# Side-chain swaps in a nanobody against CyaY

The target is the iron-sulfur cluster assembly protein CyaY from Rhodospirillales.

Target sequence: MPLDSKTFETKAGKILHDIFEQIDDALGDIMDVDFEAGIVNIELENGSQYVINKQAPNLEIWLSSPVSGAKHFYFDEQQDSWIDTRTGEKLYDLLSNEMTSVSGTPFSLKLS

Starting nanobody, numbered sequentially along the chain: EVQLVESGGGLVQAGGSLRLSCVASGIISKYSQMAWYRQPPGNERDWVATIIGRVTYYADSVKGRFTVSRDNAKNTLYLQMNSLEPEDTATYYCWDEERKIWGQGTLVTVSS

The two are predicted to dock like this:
């Protein structure tokens, strides 16, 4: 079910801000976490980068991961979650697993 | 008021190349997210390429053939299109994610 543009912007903006805060709070001492112009950037100690952004004409959140590559997520109203368009994986699960792996520190994004 | 103006479209034979330009009529952030979309005749507008800073993303159908780039000093976004196919025939639009604006489009026709 496609969202309308206004609802997309509200939900996507909230999730990006939340991702930024949680990763910065937990892992900001060992990676460079930035949130500017609606884009989350995470630079790892080895220089690899994550980019998480909106792509509004597609009503999607996009992730560029140095581990898993480019991923696109849509909001699934039934699951109340951002879902990978190809695999069905949840954005928060993917990021939690990858942040744990790249940091060597248990980490899990919490949804309210 | 910021406007986006695409140019460089035209008629080209299959296998040929074109370079599209998108000029912004105002100050844009050098880290802003911009994209190219295309609308084939009688079809929906499809994503082609996105650039965020220096990081680029491409639709599977154009990878290896198209290159998106930007010249921040000229407020210009480019799309270099090589090895054009008839299926690339479309009106091409640029998109500014921060301002949520489209250009008016430039027509590309690829003949066999």
């Amino acid at each position: 079910m496609p969202l309308d543009s206004k609802t997309f912007e509200t939900k996507a903006g909230k999730i990006l801000h939340d991702i930024f805060e949680q990763i910065d709070d937990a892992l900001g001492d060992i990676m460079d976490v930035d949130f500017e112009a609606g884009i989350v950037n995470i630079e790892l100690e080895n220089g690899s980068q994550y980019v998480i952004n909106k792509q509004a004409p597609n009503l999607e959140i996009w992730l560029s991961s140095p581990v898993s590559g480019a991923k696109h997520f849509y909001f699934d109203e039934q699951q109340d979650s951002w879902i990978d368009t190809r695999t069905g994986e949840k954005l928060y699960d993917l990021l939690s697993n990858e942040m744990t792996s790249v940091s060597g520190t248990p980490f899990s994004l919490k949804l309210s | 008021e910021v406007q986006l103006v695409e140019s460089g479209g035209g008629l080209v034979q299959a296998g040929g190349s074109l370079r599209l330009s998108c000029v912004a009529s105002g100050i844009i952030s050098k880290y802003s997210q911009m994209a190219w979309y295309r609308q084939p005749p009688g079809n929906e507008r499809d994503w082609v390429a996105t650039i965020i800073g220096r990081v680029t993303y491409y639709a599977d159908s154009v990878k290896g053939r198209f290159t998106v780039s930007r010249d921040n000093a000229k407020n210009t976004l480019y799309l270099q299109m090589n090895s054009l196919e008839p299926e690339d025939t479309a009106t091409y639009y640029c998109w500014d994610e921060e301002r949520k604006i489209w250009g008016q489009g430039t027509l590309v026709t690829v003949s066999s």

All structures and binding outcomes described here are computed predictions, and none comes from a laboratory measurement.

## W95L

W95L, in CDR3, is far inferior to the starting design by the score. The tryptophan rests against target P57, whereas the leucine variant cannot be placed on the target with confidence. Aromatic rings stack well against proline, and the smaller leucine probably cannot replace that broad, flat surface.

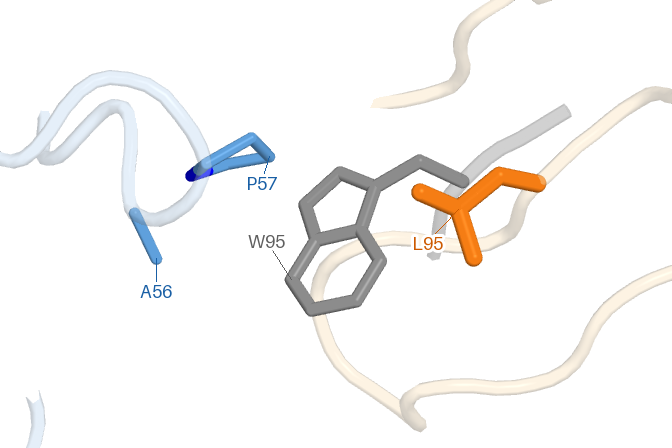
W95L is shown beside target A56 and P57, with the old side chain gray, the new one orange and target residues blue. These views use one predicted model apiece and draw its polar contacts as dashes; only those that persist from model to model count as bonds in the text.

## E97T

The CDR3 swap E97T is also far inferior, so the starting design stays. Although E97 lies near the like charge of target E9, it fits against target Q55 and A56 and hydrogen-bonds to the A56 backbone. Threonine yields no reliable model of the complex. It may be too short to make these contacts, a loss that would outweigh any relief from repulsion.

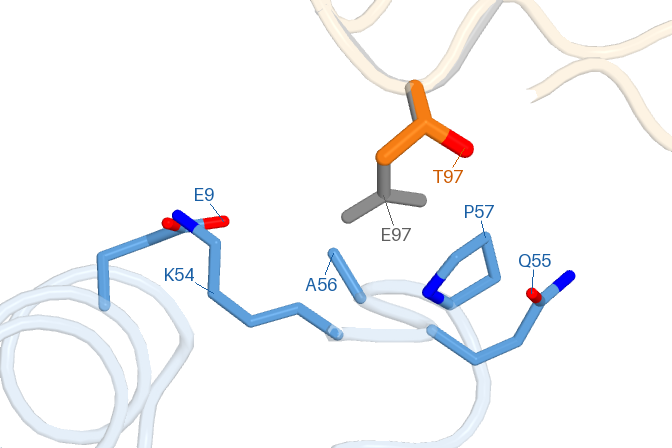
E97T is overlaid on the earlier design's pose, near target E9, Q55 and A56.

## E98Q

By the score, E98Q in CDR3 is superior, and it becomes the best design so far. The glutamate has no consistent partner, while glutamine touches target A37 and hydrogen-bonds to its backbone. The two side chains are similar in size, but the neutral amide can donate a hydrogen bond, which plausibly explains the gain.

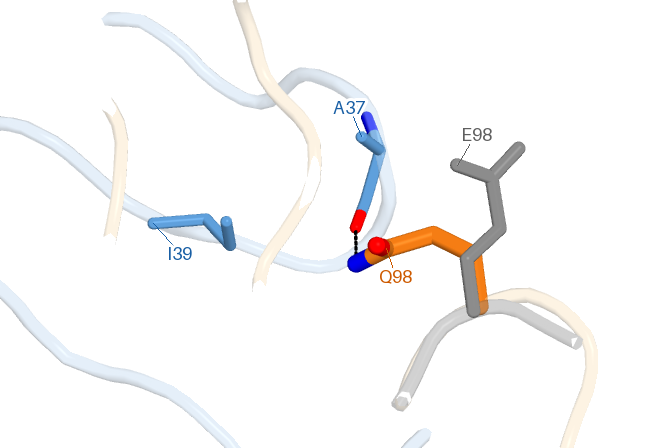
E98Q is shown with target A37 and I39.

## Q33M

Adding Q33M in CDR1 gives a far inferior variant. Q33 hydrogen-bonds to target N53, Q55 and the backbone of K54, whereas methionine merely leans on Q55. Other contacts also disappear, including the bond from binder Q98 to target A37, although binder Y57 gains contact with target W62. This polar patch appears to need hydrogen-bonding groups that methionine lacks.

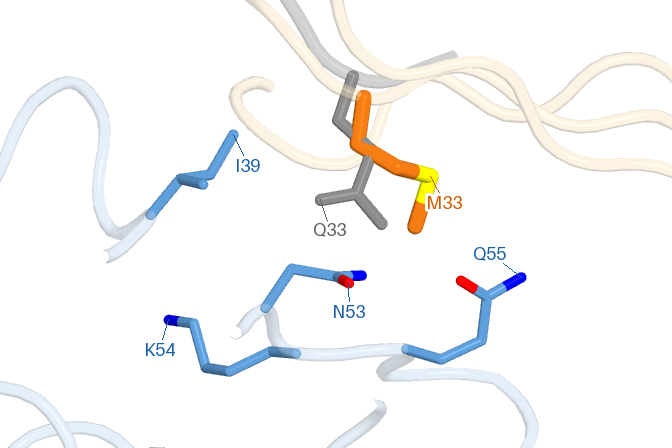
Q33M is shown with target N53, K54 and Q55.

## I52V and K100L

Together, I52V in CDR2 and K100L in CDR3 score about level with the best design so far, and the pair is not kept. Valine retains the contact with target N53 and adds target I39 and V51. Leucine still touches target E9 but gives up the lysine's salt bridge to it and its contact with target A56, while removing a positive charge near target K54. Gains and losses may cancel, but this variant cannot separate them.

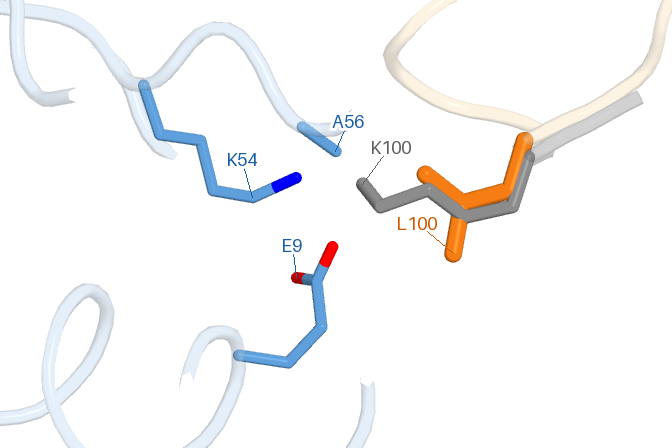
K100L is shown with target E9, K54 and A56.

## Q98F

Q98F in CDR3 is inferior by a wide margin. Phenylalanine still lies against target A37 but cannot form the glutamine's hydrogen bond to its backbone. Binder Y31 also loses target E36, despite added packing by binder I52 and Y57. Since glutamine outscores both glutamate and phenylalanine, its hydrogen bond seems to matter more than simply filling the space.

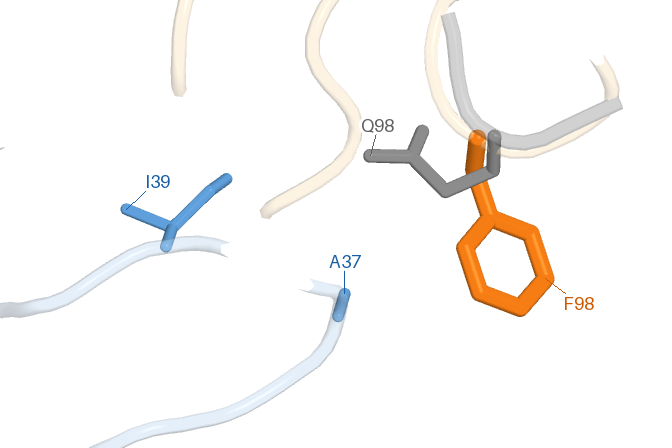
Q98F is shown next to target A37 and I39.

## Y31K and A35T

The CDR1 pair Y31K and A35T is inferior by the score and is set aside. Like the tyrosine, K31 lies against target E36, and it adds a salt bridge. T35 hydrogen-bonds to target Q55, which alanine only grazes, but binder T50 loses its own bond to Q55. One bond may therefore just replace another, and this variant alone does not show which swap is costly.

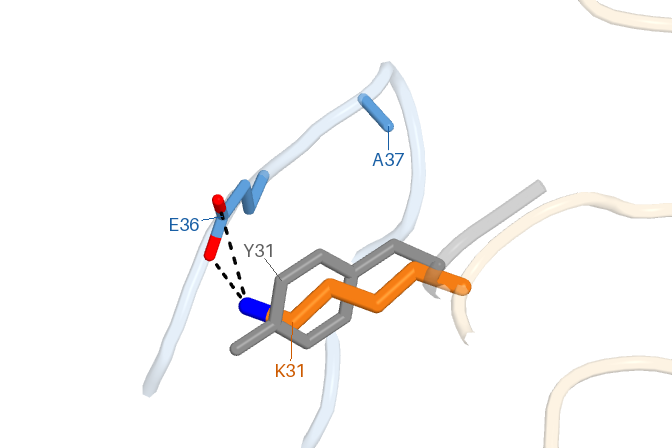
Y31K is shown with target E36 and A37.

## I52R

With I52R in CDR2, the design is far inferior. Isoleucine sits against target N53, while the arginine variant has no dependable predicted placement. A long, charged side chain is probably hard to accommodate against the target's strands here.

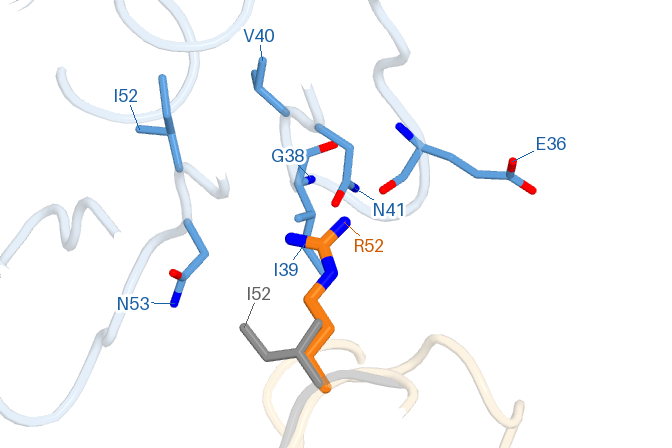
I52R is overlaid on the earlier design's pose, among target residues including I39, N41 and N53.

## Y31K

On its own, Y31K is inferior to the best design so far. It exchanges the tyrosine's packing against target E36 for a salt bridge, so this swap could account for the earlier pair's decline. Exposed salt bridges often contribute little because water competes for both charges, and the broad ring may be the more useful partner.

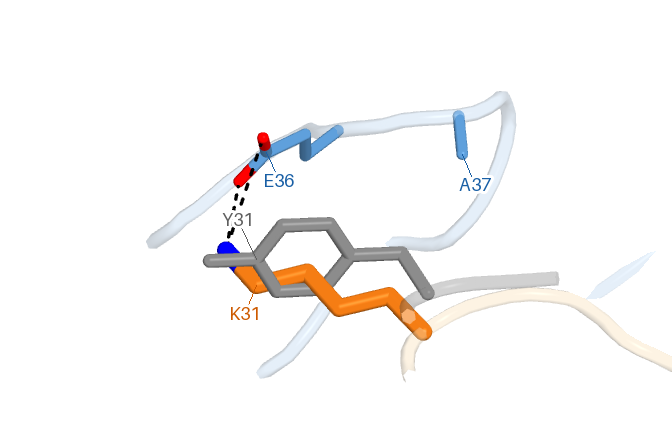
The single swap Y31K is shown beside target E36 and A37.

## G53L

G53L in CDR2 is superior by the score and joins E98Q in the best design so far. Glycine makes no persistent contact, whereas leucine reaches target N41 and V51. Nearby, binder I52 gains target V51, binder V55 meets target S64, and binder Y57 moves from S64 to target W62. The benefit likely comes from covering more of this partly hydrophobic strand surface.

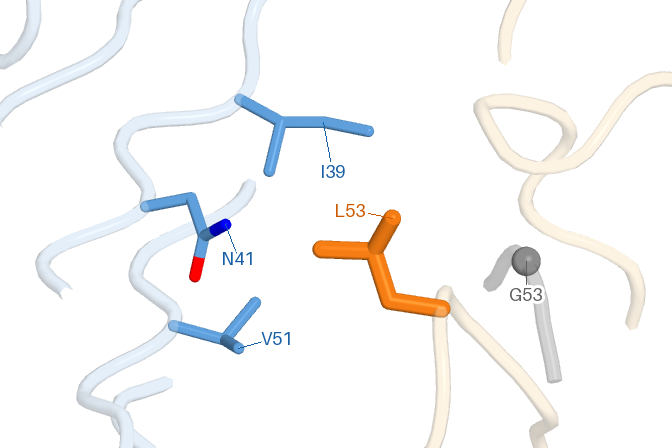
G53L is shown with target I39, N41 and V51.

## S29T

S29T in CDR1 leaves the score essentially unchanged, and the variant is not adopted. Neither serine nor threonine holds a lasting contact with the target, consistent with a position outside the interface.

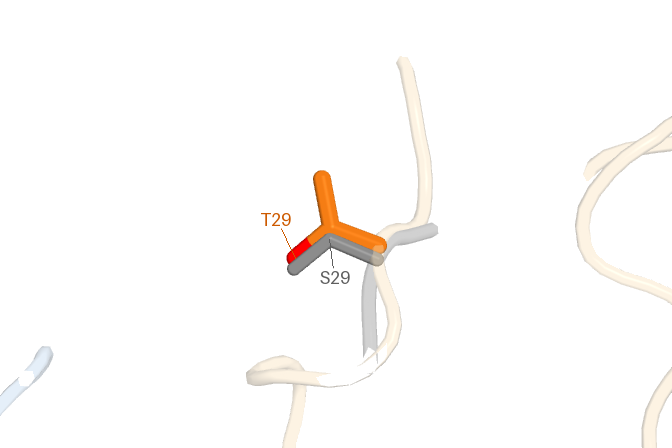
S29T is shown with no target residue close enough to draw.

## S29T and I52V

Combining S29T with I52V produces a superior variant, and both swaps are carried forward. T29 still has no regular partner, and V52 touches the same target residues as the isoleucine now does: I39, V51 and N53. Because S29T alone makes no clear difference, the comparison points to valine, at least alongside T29. The contacts do not explain the gain.

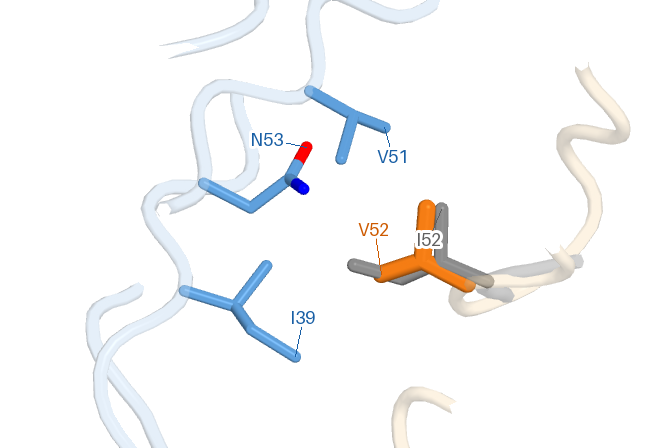
I52V is shown with target I39, V51 and N53.

## V52H

V52H is far inferior to the best design so far. Valine nestles against target I39, V51 and N53, but histidine leaves the arrangement of the complex uncertain. Taken with the arginine result, this suggests that the site accepts compact, branched hydrophobic residues and tolerates larger polar ones poorly.

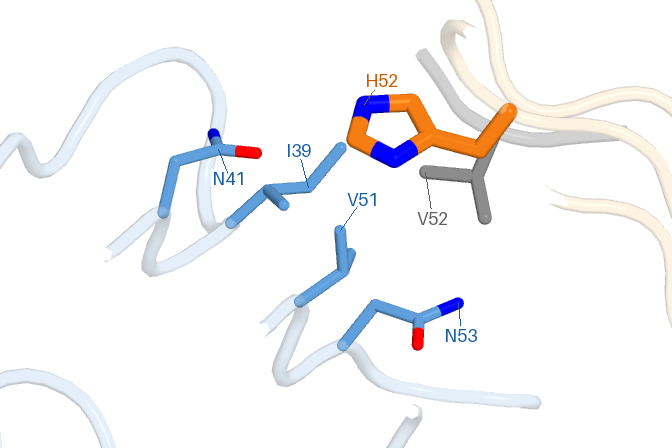
V52H is shown among target I39, N41, V51 and N53.

## L53Y

The score places L53Y in CDR2 as inferior, so leucine stays. Tyrosine keeps the contact with target N41 but loses target V51. Its rigid ring apparently fits that hydrophobic neighbor less well than leucine's branched side chain does.

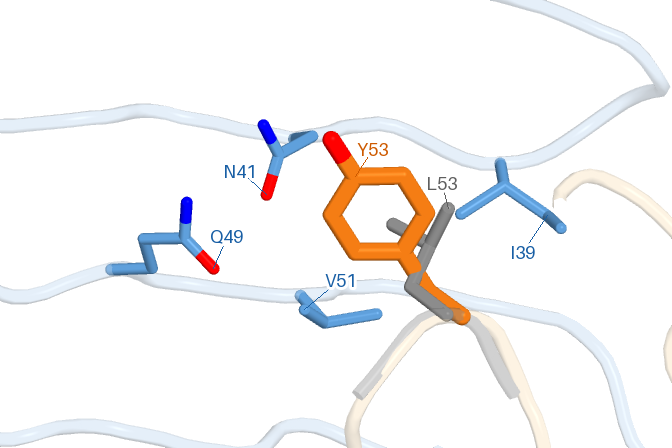
L53Y is shown with target I39, N41, Q49 and V51.

## L53R and R54W

The adjacent CDR2 swaps L53R and R54W are inferior as a pair. R53 forms a salt bridge with target D34 and still touches target N41, but no longer meets target V51. W54 lies against target Q49 and V51, where the original arginine only brushes G47 and Q49. Losing the leucine's packing would fit the L53Y result, though neither swap is tested alone.

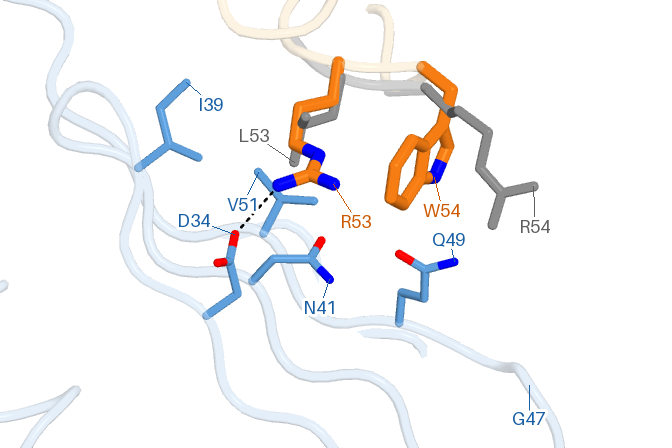
L53R and R54W are shown with target residues including D34, N41, Q49 and V51.

## E97L

E97L in CDR3 proves far inferior by the score. The glutamate fits along target K54, Q55 and A56 and bonds to the A56 backbone, while leucine makes only glancing contact with K54 and A56. Both replacements at this position remove the like charge near target E9 and both fare badly, suggesting that the glutamate's reach and hydrogen bond are worth that repulsion.

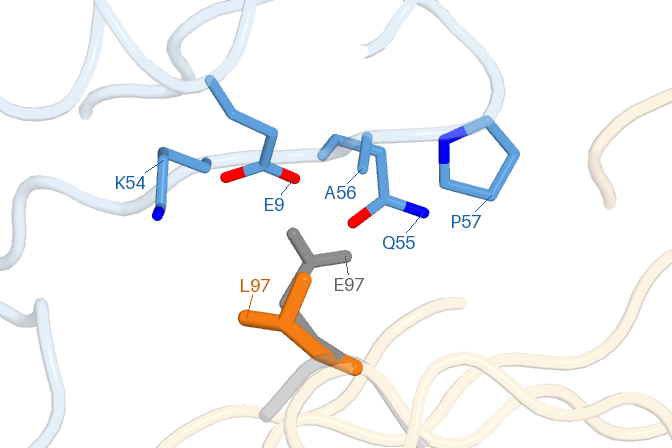
E97L is shown near target E9, K54, Q55 and A56.

## Y57N

Y57N in CDR2 is about equivalent by the score, and tyrosine is retained. The tyrosine contacts target W62 and A70 and hydrogen-bonds to the backbone of target S64. Asparagine scarcely reaches A70, and binder V52 also loses target N53. The contacts do not explain why these losses cost so little.

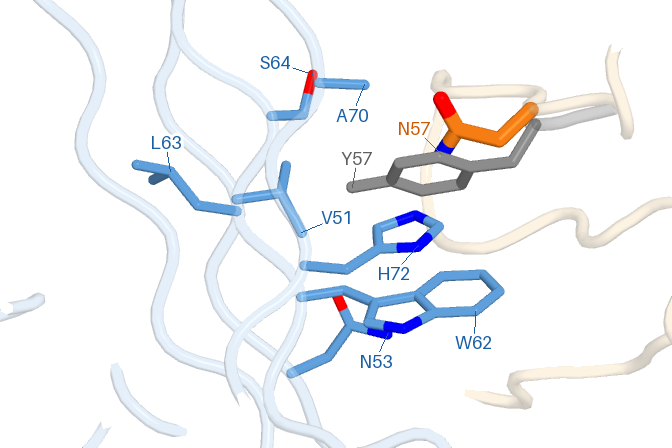
Y57N is shown with target residues including W62, S64 and A70.

## R54Y

The CDR2 swap R54Y scores on a par with the best design so far and is not kept. Arginine only skims target G47 and Q49, whereas tyrosine settles against target Q49 and V51 and bonds to the Q49 backbone. These extra contacts bring no evident benefit, perhaps because they lie at the rim of the interface.

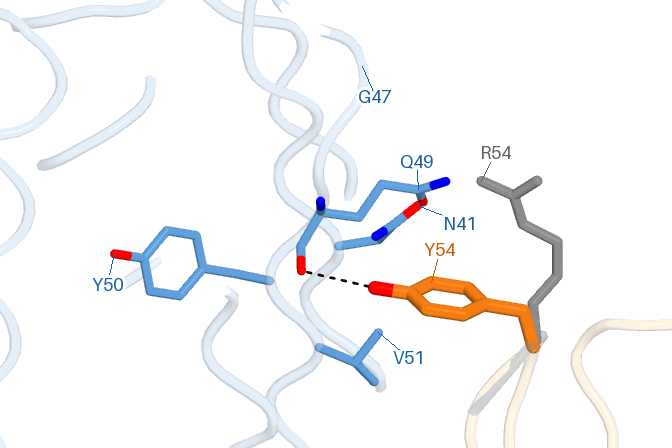
R54Y is shown near target G47, Q49 and V51.

## S29T, I52V, G53L and E98Q combined

The best design overall carries S29T, I52V, G53L and E98Q. It is far superior to the starting nanobody by the score, and its interface is predicted with confidence.

Final sequence: EVQLVESGGGLVQAGGSLRLSCVASGIITKYSQMAWYRQPPGNERDWVATIVLRVTYYADSVKGRFTVSRDNAKNTLYLQMNSLEPEDTATYYCWDEQRKIWGQGTLVTVSS

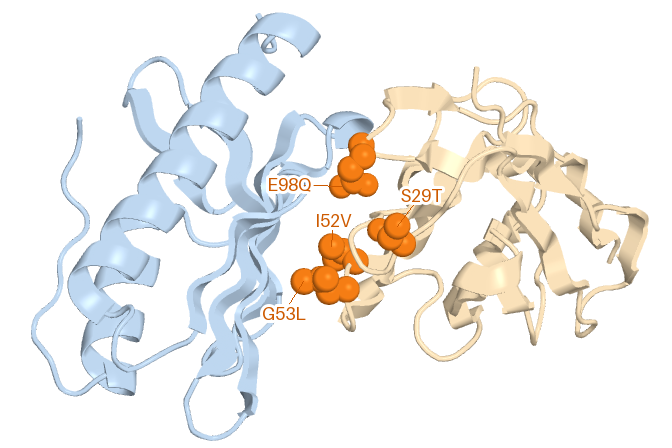
The final complex is shown with the target pale blue, the binder pale orange and the side chains that differ from the start as orange spheres.

## What the predictions favor against CyaY

The predictions favor a binder that hydrogen-bonds extensively to the target stretch from N53 to N58. Binder Q33 and E97 appear central, and the nonpolar replacements tried at both are very costly. Beside them, the large aromatic ring of binder W95 is preferred to leucine over target P57. Binder Y37, W47, T50, D60 and W102 add modelled contacts, including a salt bridge from D60 to target R86, but no swap tests their importance.

On the target strands bearing I39, N41 and V51, the favored binder side chains are aliphatic: a compact valine at 52 and leucine at 53. Near target E36 and A37, the preference is for tyrosine at binder position 31 and a hydrogen-bonding glutamine at 98. Binder positions 29, 54 and 57 tolerate the single swaps tried.

The predictions argue against arginine or histidine at binder position 52, tyrosine at 53, threonine or leucine at 97, and phenylalanine at 98. They also discourage giving up packing or a backbone hydrogen bond merely to gain a salt bridge or remove a like charge.